The starting design was a nanobody (VHH) that sat against a helical patch and neighbouring loops of its target, a DUF3658 domain-containing protein, using all three CDRs and part of its framework. Every structure and effect on binding described here came from computation, not experiment.

Target sequence: MTGTGPSDVELSAIDAFITAAVDTQWQKVALLIARALTDEQLNLADVQDATDHIAQRIACLVRSGRLEAAGDVSDWRHSEVRLAAHSPHAR

Starting nanobody: EVQLVESGGGLVQPGRSLTLSCAASGFTGDILLMGWYRQAPGKQRELVAAIPGGKIKYADSVKGRFTISRDNAKNSIYLQMNSLRPEDTALYYCAAMPWENLRRLYWGQGTQVTVSS

Predicted complex (target, then binder):
């Protein structure tokens, strides 16, 4: 289940950070990853493969409908996300 | 090959100031993230200050005392450390994430800062 990757608690904290960091304006996926990496509360600097884990959570939130995507989210430099229009947390 | 070289560490008395420098080389184009982290003995590495995408962030413990700045022309960042305290004693690491390689954070070797009477 856990190995060397993040725990379920750490993944939940990443999700919470992402949903708090986005709004209705488009934000570049790469920038959102950089913001998560530098968040003092998440403290991910020493977590192995942290950037990939953050990217996976962004993709998961898009698949679940919490985020809307422009472009392919796996292409971090050329994709953007925002809070989904039909999300109960939009506005 | 990406290399980060820190400098400016040393032994200083409490209340004094130091400036750390970090020069990044071995890549082309812009750098998405540059920052400073530190690790004291027996503790985890922690954020000090960073510039993710150009917005400055500070750890709460250093706000008002430390100032990060960036010289994009030289791909360098600086950390002005004022009002140093013994608890600022740590190995200070420069970190960078260039736009060309977003899969990992690159680290320097660290520069020691010791604040002691």
């Amino acid at each position: 289940m856990t190995g060397t990757g993040p725990s379920d608690v750490e993944l939940s904290a990443i999700d919470a950070f992402i949903t708090a960091a986005v709004d209705t304006q488009w934000q570049k996926v790469a920038l959102l990853i950089a913001r998560a990496l530098t968040d003092e509360q998440l403290n991910l600097a020493d977590v192995q493969d942290a950037t990939d884990h953050i990217a996976q959570r962004i993709a998961c939130l898009v698949r679940s409908g919490r985020l809307e995507a422009a472009g392919d989210v796996s292409d971090w430099r050329h994709s953007e996300v925002r809070l989904a229009a039909h999300s109960p947390h939009a506005r | 090959e990406v290399q980060l070289v820190e400098s400016g560490g040393g032994l200083v008395q409490p209340g004094r100031s130091l400036t750390l420098s970090c020069a990044a080389s071995g890549f082309t184009g812009d750098i998405l993230l540059m920052g400073w982290y530190r690790q004291a003995p027996g503790k985890q590495r922690e954020l000090v200050a960073a510039i993710p995408g150009g917005k400055i962030k500070y750890a709460d413990s250093v706000k008002g005392r430390f100032t990060i700045s960036r010289d994009n022309a030289k791909n360098s960042i600086y950390l002005q450390m004022n009002s140093l305290r013994p608890e600022d004693t740590a190995l200070y690491y420069c970190a960078a994430m260039p736009w060309e390689n977003l899969r990992r954070l690159y680290w320097g070797q660290g520069t020691q800062v010791t604040v002691s009477s």

With each chain numbered sequentially, binder Leu32, Leu33, Ala50, Pro52 and Lys57 covered the target's helical face between Ala30 and Thr38. In CDR3, Met97 met target Leu37, Trp99 and Leu102 lay by the target loop carrying Trp76 and Arg77, and Arg103 paired with target Asp52. The framework reached target Glu40, Ala45 and Asp46. Each round made one replacement in the template, the best design so far.

The first round changed tryptophan 99 to tyrosine in CDR3. The tryptophan rested against target Lys28, Ala30 and Arg77, with a backbone hydrogen bond to Arg77. The variant ranked about level with the start, which remained the template. Tyr99 kept only the packing against Arg77, suggesting that the other contacts added little.

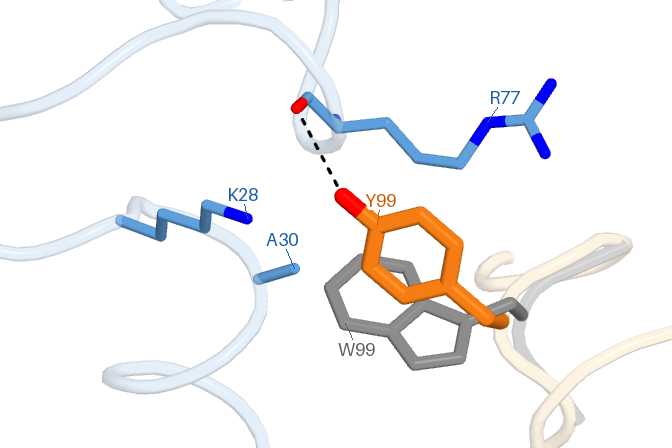
Tryptophan 99 to tyrosine beside target Lys28, Ala30 and Arg77, with the old side chain gray, the new one orange and target residues blue. Only one of the repeated predictions is pictured each time, with dashes for its possible hydrogen bonds; the text follows the consensus of the predictions, so the two can differ.

In CDR1, leucine 33 to isoleucine altered a side chain that touched target Thr38. Predicted affinity increased, and the variant became the template. Ile33 reached target Ala34 as well as Thr38, so branching nearer the backbone may have suited the helix. Other contacts shifted too, blurring the cause: binder Lys57 gained a salt bridge to target Asp39, for example, while binder Tyr37 and Trp99 lost hydrogen bonds.

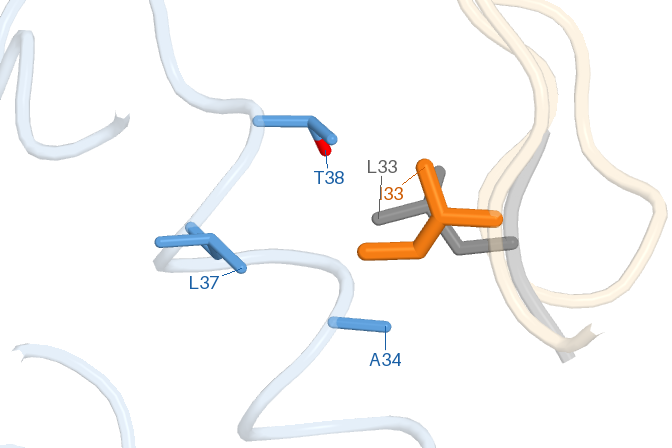
Leucine 33 to isoleucine, with target Ala34, Leu37 and Thr38.

Next came leucine 105 to aspartate, at a CDR3 position lying against target Ala45. The calculation strongly disfavored it, and Leu105 stayed. The nanobody could no longer be placed reliably on the target, plausibly because a charged group is costly to bury against a nonpolar surface.

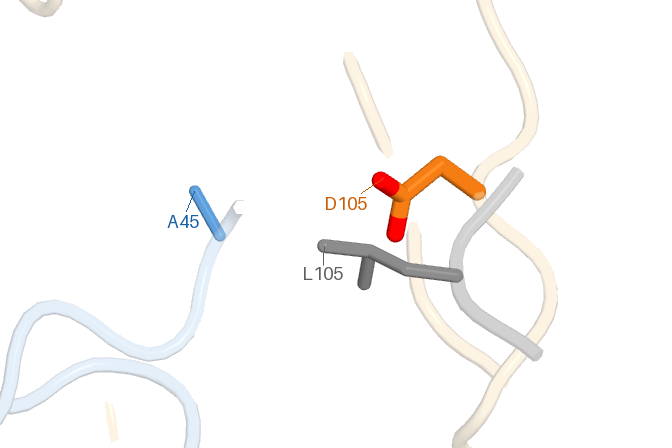
Leucine 105 to aspartate, with target Ala45.

The replacement of leucine 102 to methionine involved a CDR3 residue that contacted target Ala30 and Trp76 and made a backbone hydrogen bond to target Thr51. This design ranked higher and was carried forward. Met102 preserved those interactions and added target Ile33, although binder Leu32 lost touch with Ala30. The longer, flexible chain probably reached further into this hydrophobic patch.

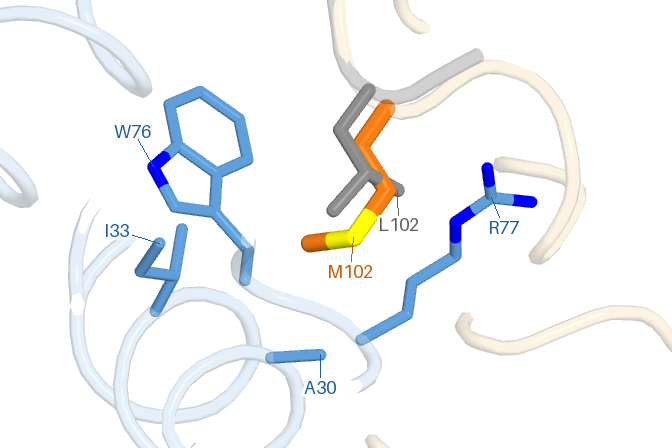
Leucine 102 to methionine among target Ala30, Ile33, Trp76 and Arg77.

In CDR2, lysine 55 to isoleucine changed a residue with no persistent target contact. The calculation favored the replacement, and it joined the template. Ile55 lay against target Arg35, and binder Met97 picked up target Thr51. Isoleucine could presumably use the arginine's hydrocarbon stem without the repulsion that a lysine would meet.

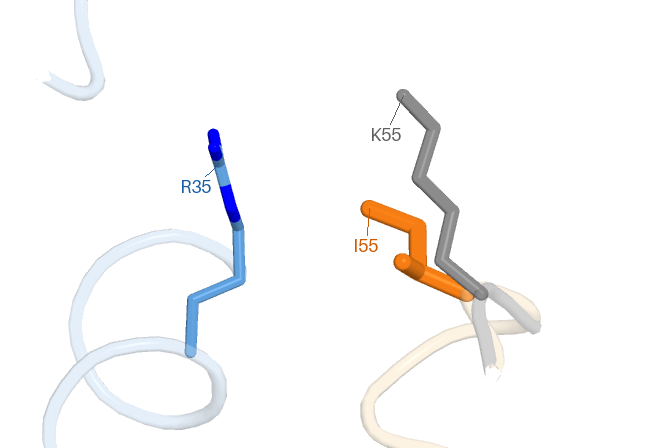
Lysine 55 to isoleucine, with target Arg35.

The following round took alanine 59 to arginine, where CDR2 touched target Glu40. Predicted affinity was essentially unchanged, so Ala59 was retained. Arg59 kept the contact and added a salt bridge to Glu40. Such a pair may only repay the cost of shedding water and immobilizing a long side chain.

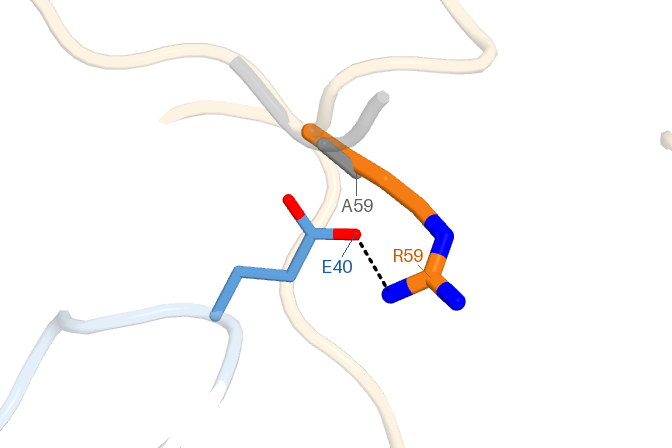
Alanine 59 to arginine, with target Glu40.

Glutamate 100 to histidine concerned a CDR3 residue that only grazed target Arg77. The ranking hardly moved, and the template stood. His100 was just as marginal a neighbour of Arg77, which suggested that the glutamate's charge had contributed little.

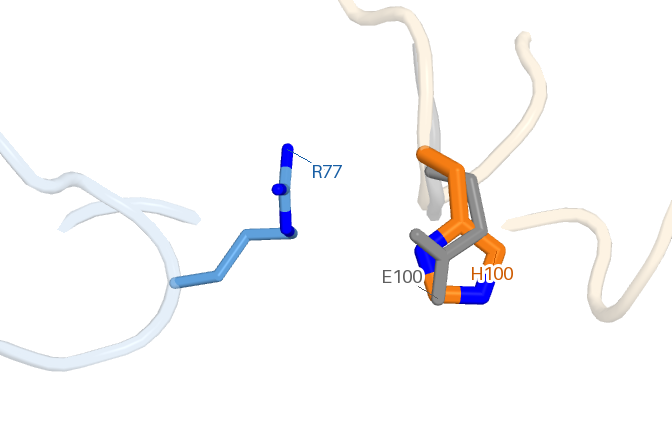
Glutamate 100 to histidine, with target Arg77.

Another round changed leucine 105 to isoleucine. In the current template, this leucine touched both target Leu37 and Ala45. The two designs ranked about equally, and leucine was kept. Ile105 held both contacts, so a differently branched nonpolar chain of equal size apparently served as well.

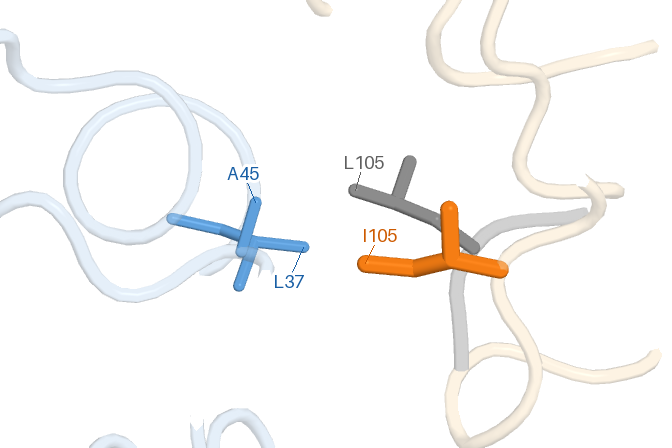
Leucine 105 to isoleucine, with target Leu37 and Ala45.

Arginine 103 to histidine replaced the CDR3 residue that formed a salt bridge with target Asp52. The calculation showed no clear preference, leaving Arg103 in place. His103 hydrogen-bonded to Asp52 and leaned on target Trp76, while binder Leu105 lost target Leu37. Either the new contacts compensated or the salt bridge had been worth little.

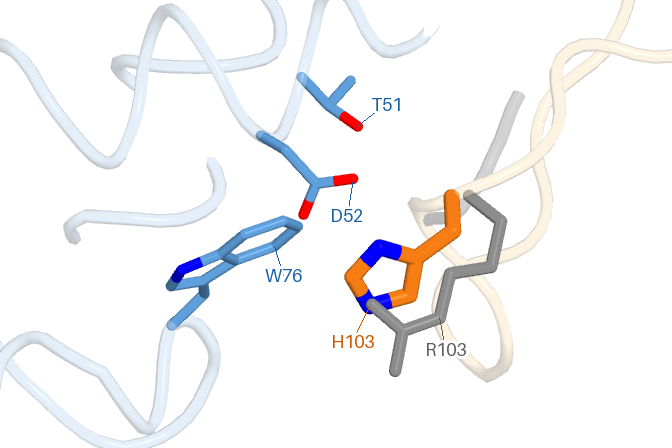
Arginine 103 to histidine near target Thr51, Asp52 and Trp76.

At the same position, arginine 103 to tyrosine again started from the pairing with target Asp52. Predicted affinity held steady, and the template did not change. Tyr103 merely brushed target Thr51. With no substitute for the salt bridge and no evident penalty, the simpler reading of both rounds was that this ion pair was dispensable.

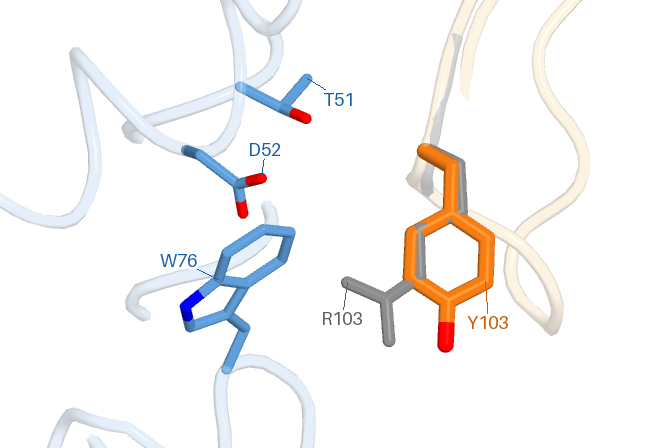
Arginine 103 to tyrosine near target Thr51, Asp52 and Trp76.

Near the start of CDR3, methionine 97 to asparagine exchanged a side chain nestled against target Leu37 and Thr51. The variant ranked far lower and was dropped. Asn97 made no lasting contact with the target, probably being too short and polar to cover Leu37.

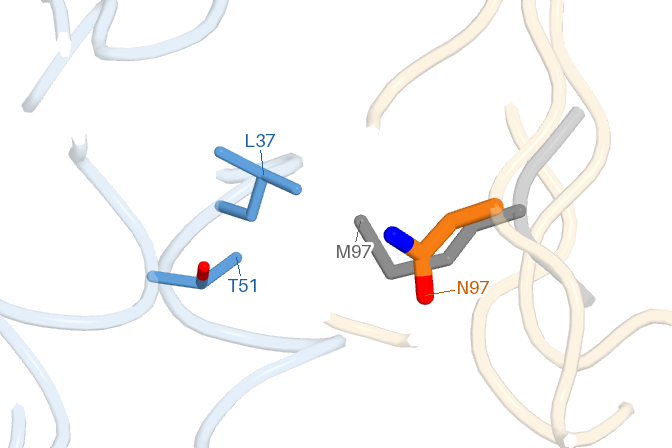
Methionine 97 to asparagine, with target Leu37 and Thr51.

Tyrosine 58 to isoleucine followed, at a CDR2 position in only glancing contact with target Glu40. It was neither favored nor disfavored, and Tyr58 remained. Ile58 had no regular partner on the target, consistent with a position at the fringe of the interface.

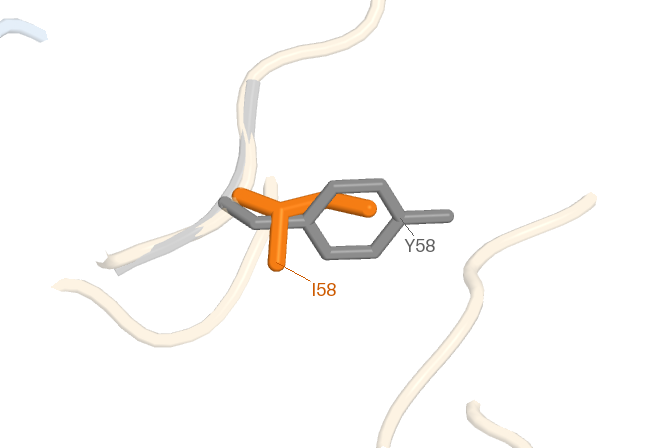
Tyrosine 58 to isoleucine, with no target residue near enough to be drawn.

Methionine 97 to serine returned to the residue lying on target Leu37 and Thr51. Predicted affinity decreased, so the template kept methionine. Ser97 did not engage the target, binder Met102 lost its hydrogen bond to Thr51, and binder Leu105 parted from Leu37. Both polar replacements thus pointed to a need for nonpolar reach, though the contacts did not explain why asparagine cost more.

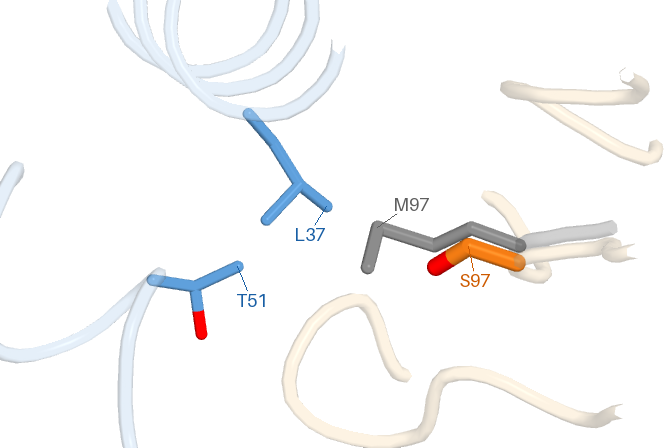
Methionine 97 to serine, with target Leu37 and Thr51.

Back in CDR2, lysine 57 to tyrosine changed a residue that lay along target Thr38 and hydrogen-bonded to the backbone of target Arg35. The result ranked far below the template and was set aside. Tyr57 contacted target Leu31 and Arg35 in a shifted pose. Binder Ile33 traded target Ala34 and Thr38 for Ala30, binder Leu32 also left Ala34, and binder Tyr37 moved onto Thr38. The bulky ring may not have fitted where the slender lysine had, displacing CDR1 along the helix.

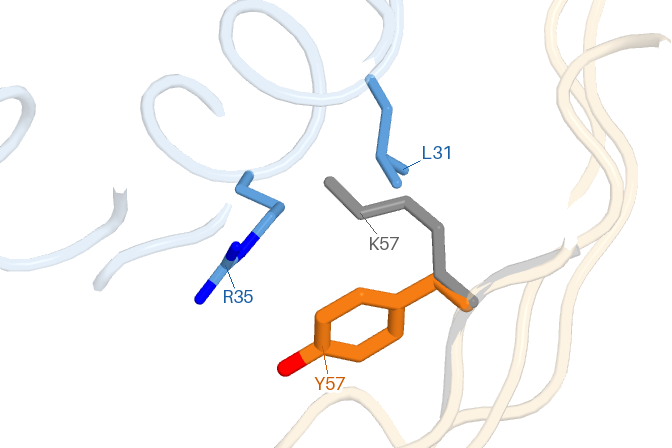
Lysine 57 to tyrosine near target Leu31 and Arg35, with the old binder superimposed on the new pose.

Glutamate 100 to threonine revisited the faint contact with target Arg77. Predicted affinity stayed about the same, and Glu100 was retained. Thr100 likewise only skimmed Arg77. Three quite different side chains had now fared alike here, presumably because none engaged the target closely.

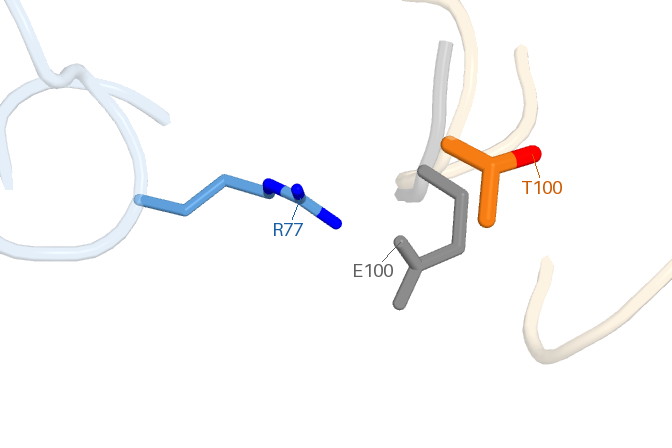
Glutamate 100 to threonine, with target Arg77.

Leucine 105 to valine again varied the side chain touching target Leu37 and Ala45. The calculation disfavored it, and leucine stayed. Val105 held neither contact, and binder Met97 lost target Thr51, although binder Ile33 gained Leu37. Since isoleucine had been tolerated, the likely problem was valine's shorter reach rather than its branching.

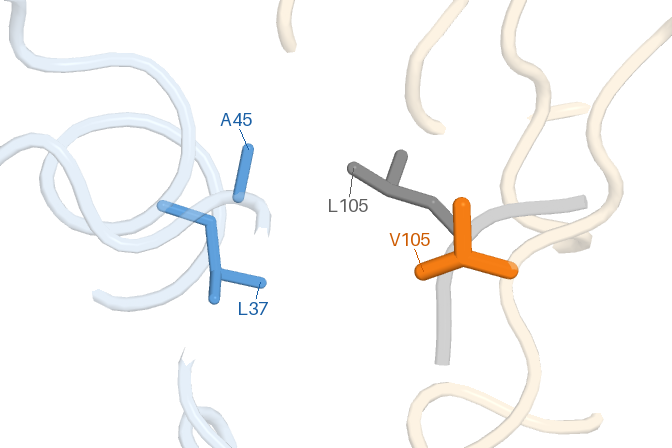
Leucine 105 to valine, with target Leu37 and Ala45.

The best design overall combined leucine 33 to isoleucine, leucine 102 to methionine and lysine 55 to isoleucine. It ranked far higher than the start, and its interface was predicted with confidence.

Final nanobody: EVQLVESGGGLVQPGRSLTLSCAASGFTGDILIMGWYRQAPGKQRELVAAIPGGIIKYADSVKGRFTISRDNAKNSIYLQMNSLRPEDTALYYCAAMPWENMRRLYWGQGTQVTVSS

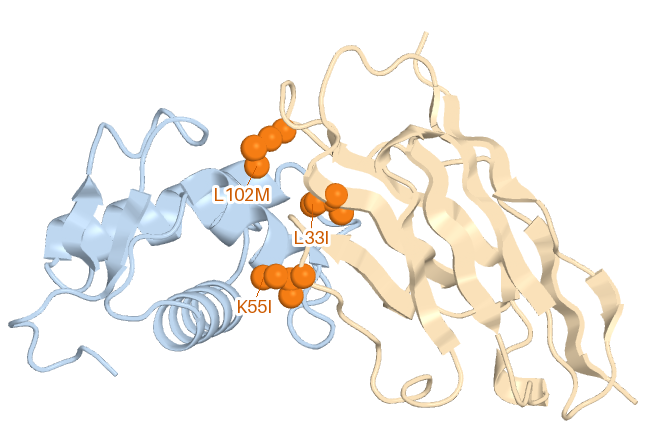
The whole final complex, with the target pale blue, the binder pale orange and side chains that differ from the start as orange spheres.

Against this target, the predictions favored nonpolar side chains of suitable length and shape over the helical face and its flanks. These were Ile33 on target Ala34 and Thr38, Ile55 on target Arg35, and Met102 among target Ala30, Ile33 and Trp76. Around target Leu37 and Ala45, they favored methionine at binder position 97 and leucine or isoleucine at 105. They also supported keeping binder Lys57, which reached the backbone of the target helix.

The binder changes to avoid, by the same calculations, were short polar residues at 97, aspartate or a shortened chain at 105, and a bulky tyrosine at 57. Positions 58, 59, 99, 100 and 103 tolerated the replacements tried. Neither adding a salt bridge to target Glu40 nor giving up the one to target Asp52 made much difference, so predicted affinity appeared to depend more on closely fitted hydrophobic packing than on those charge pairs.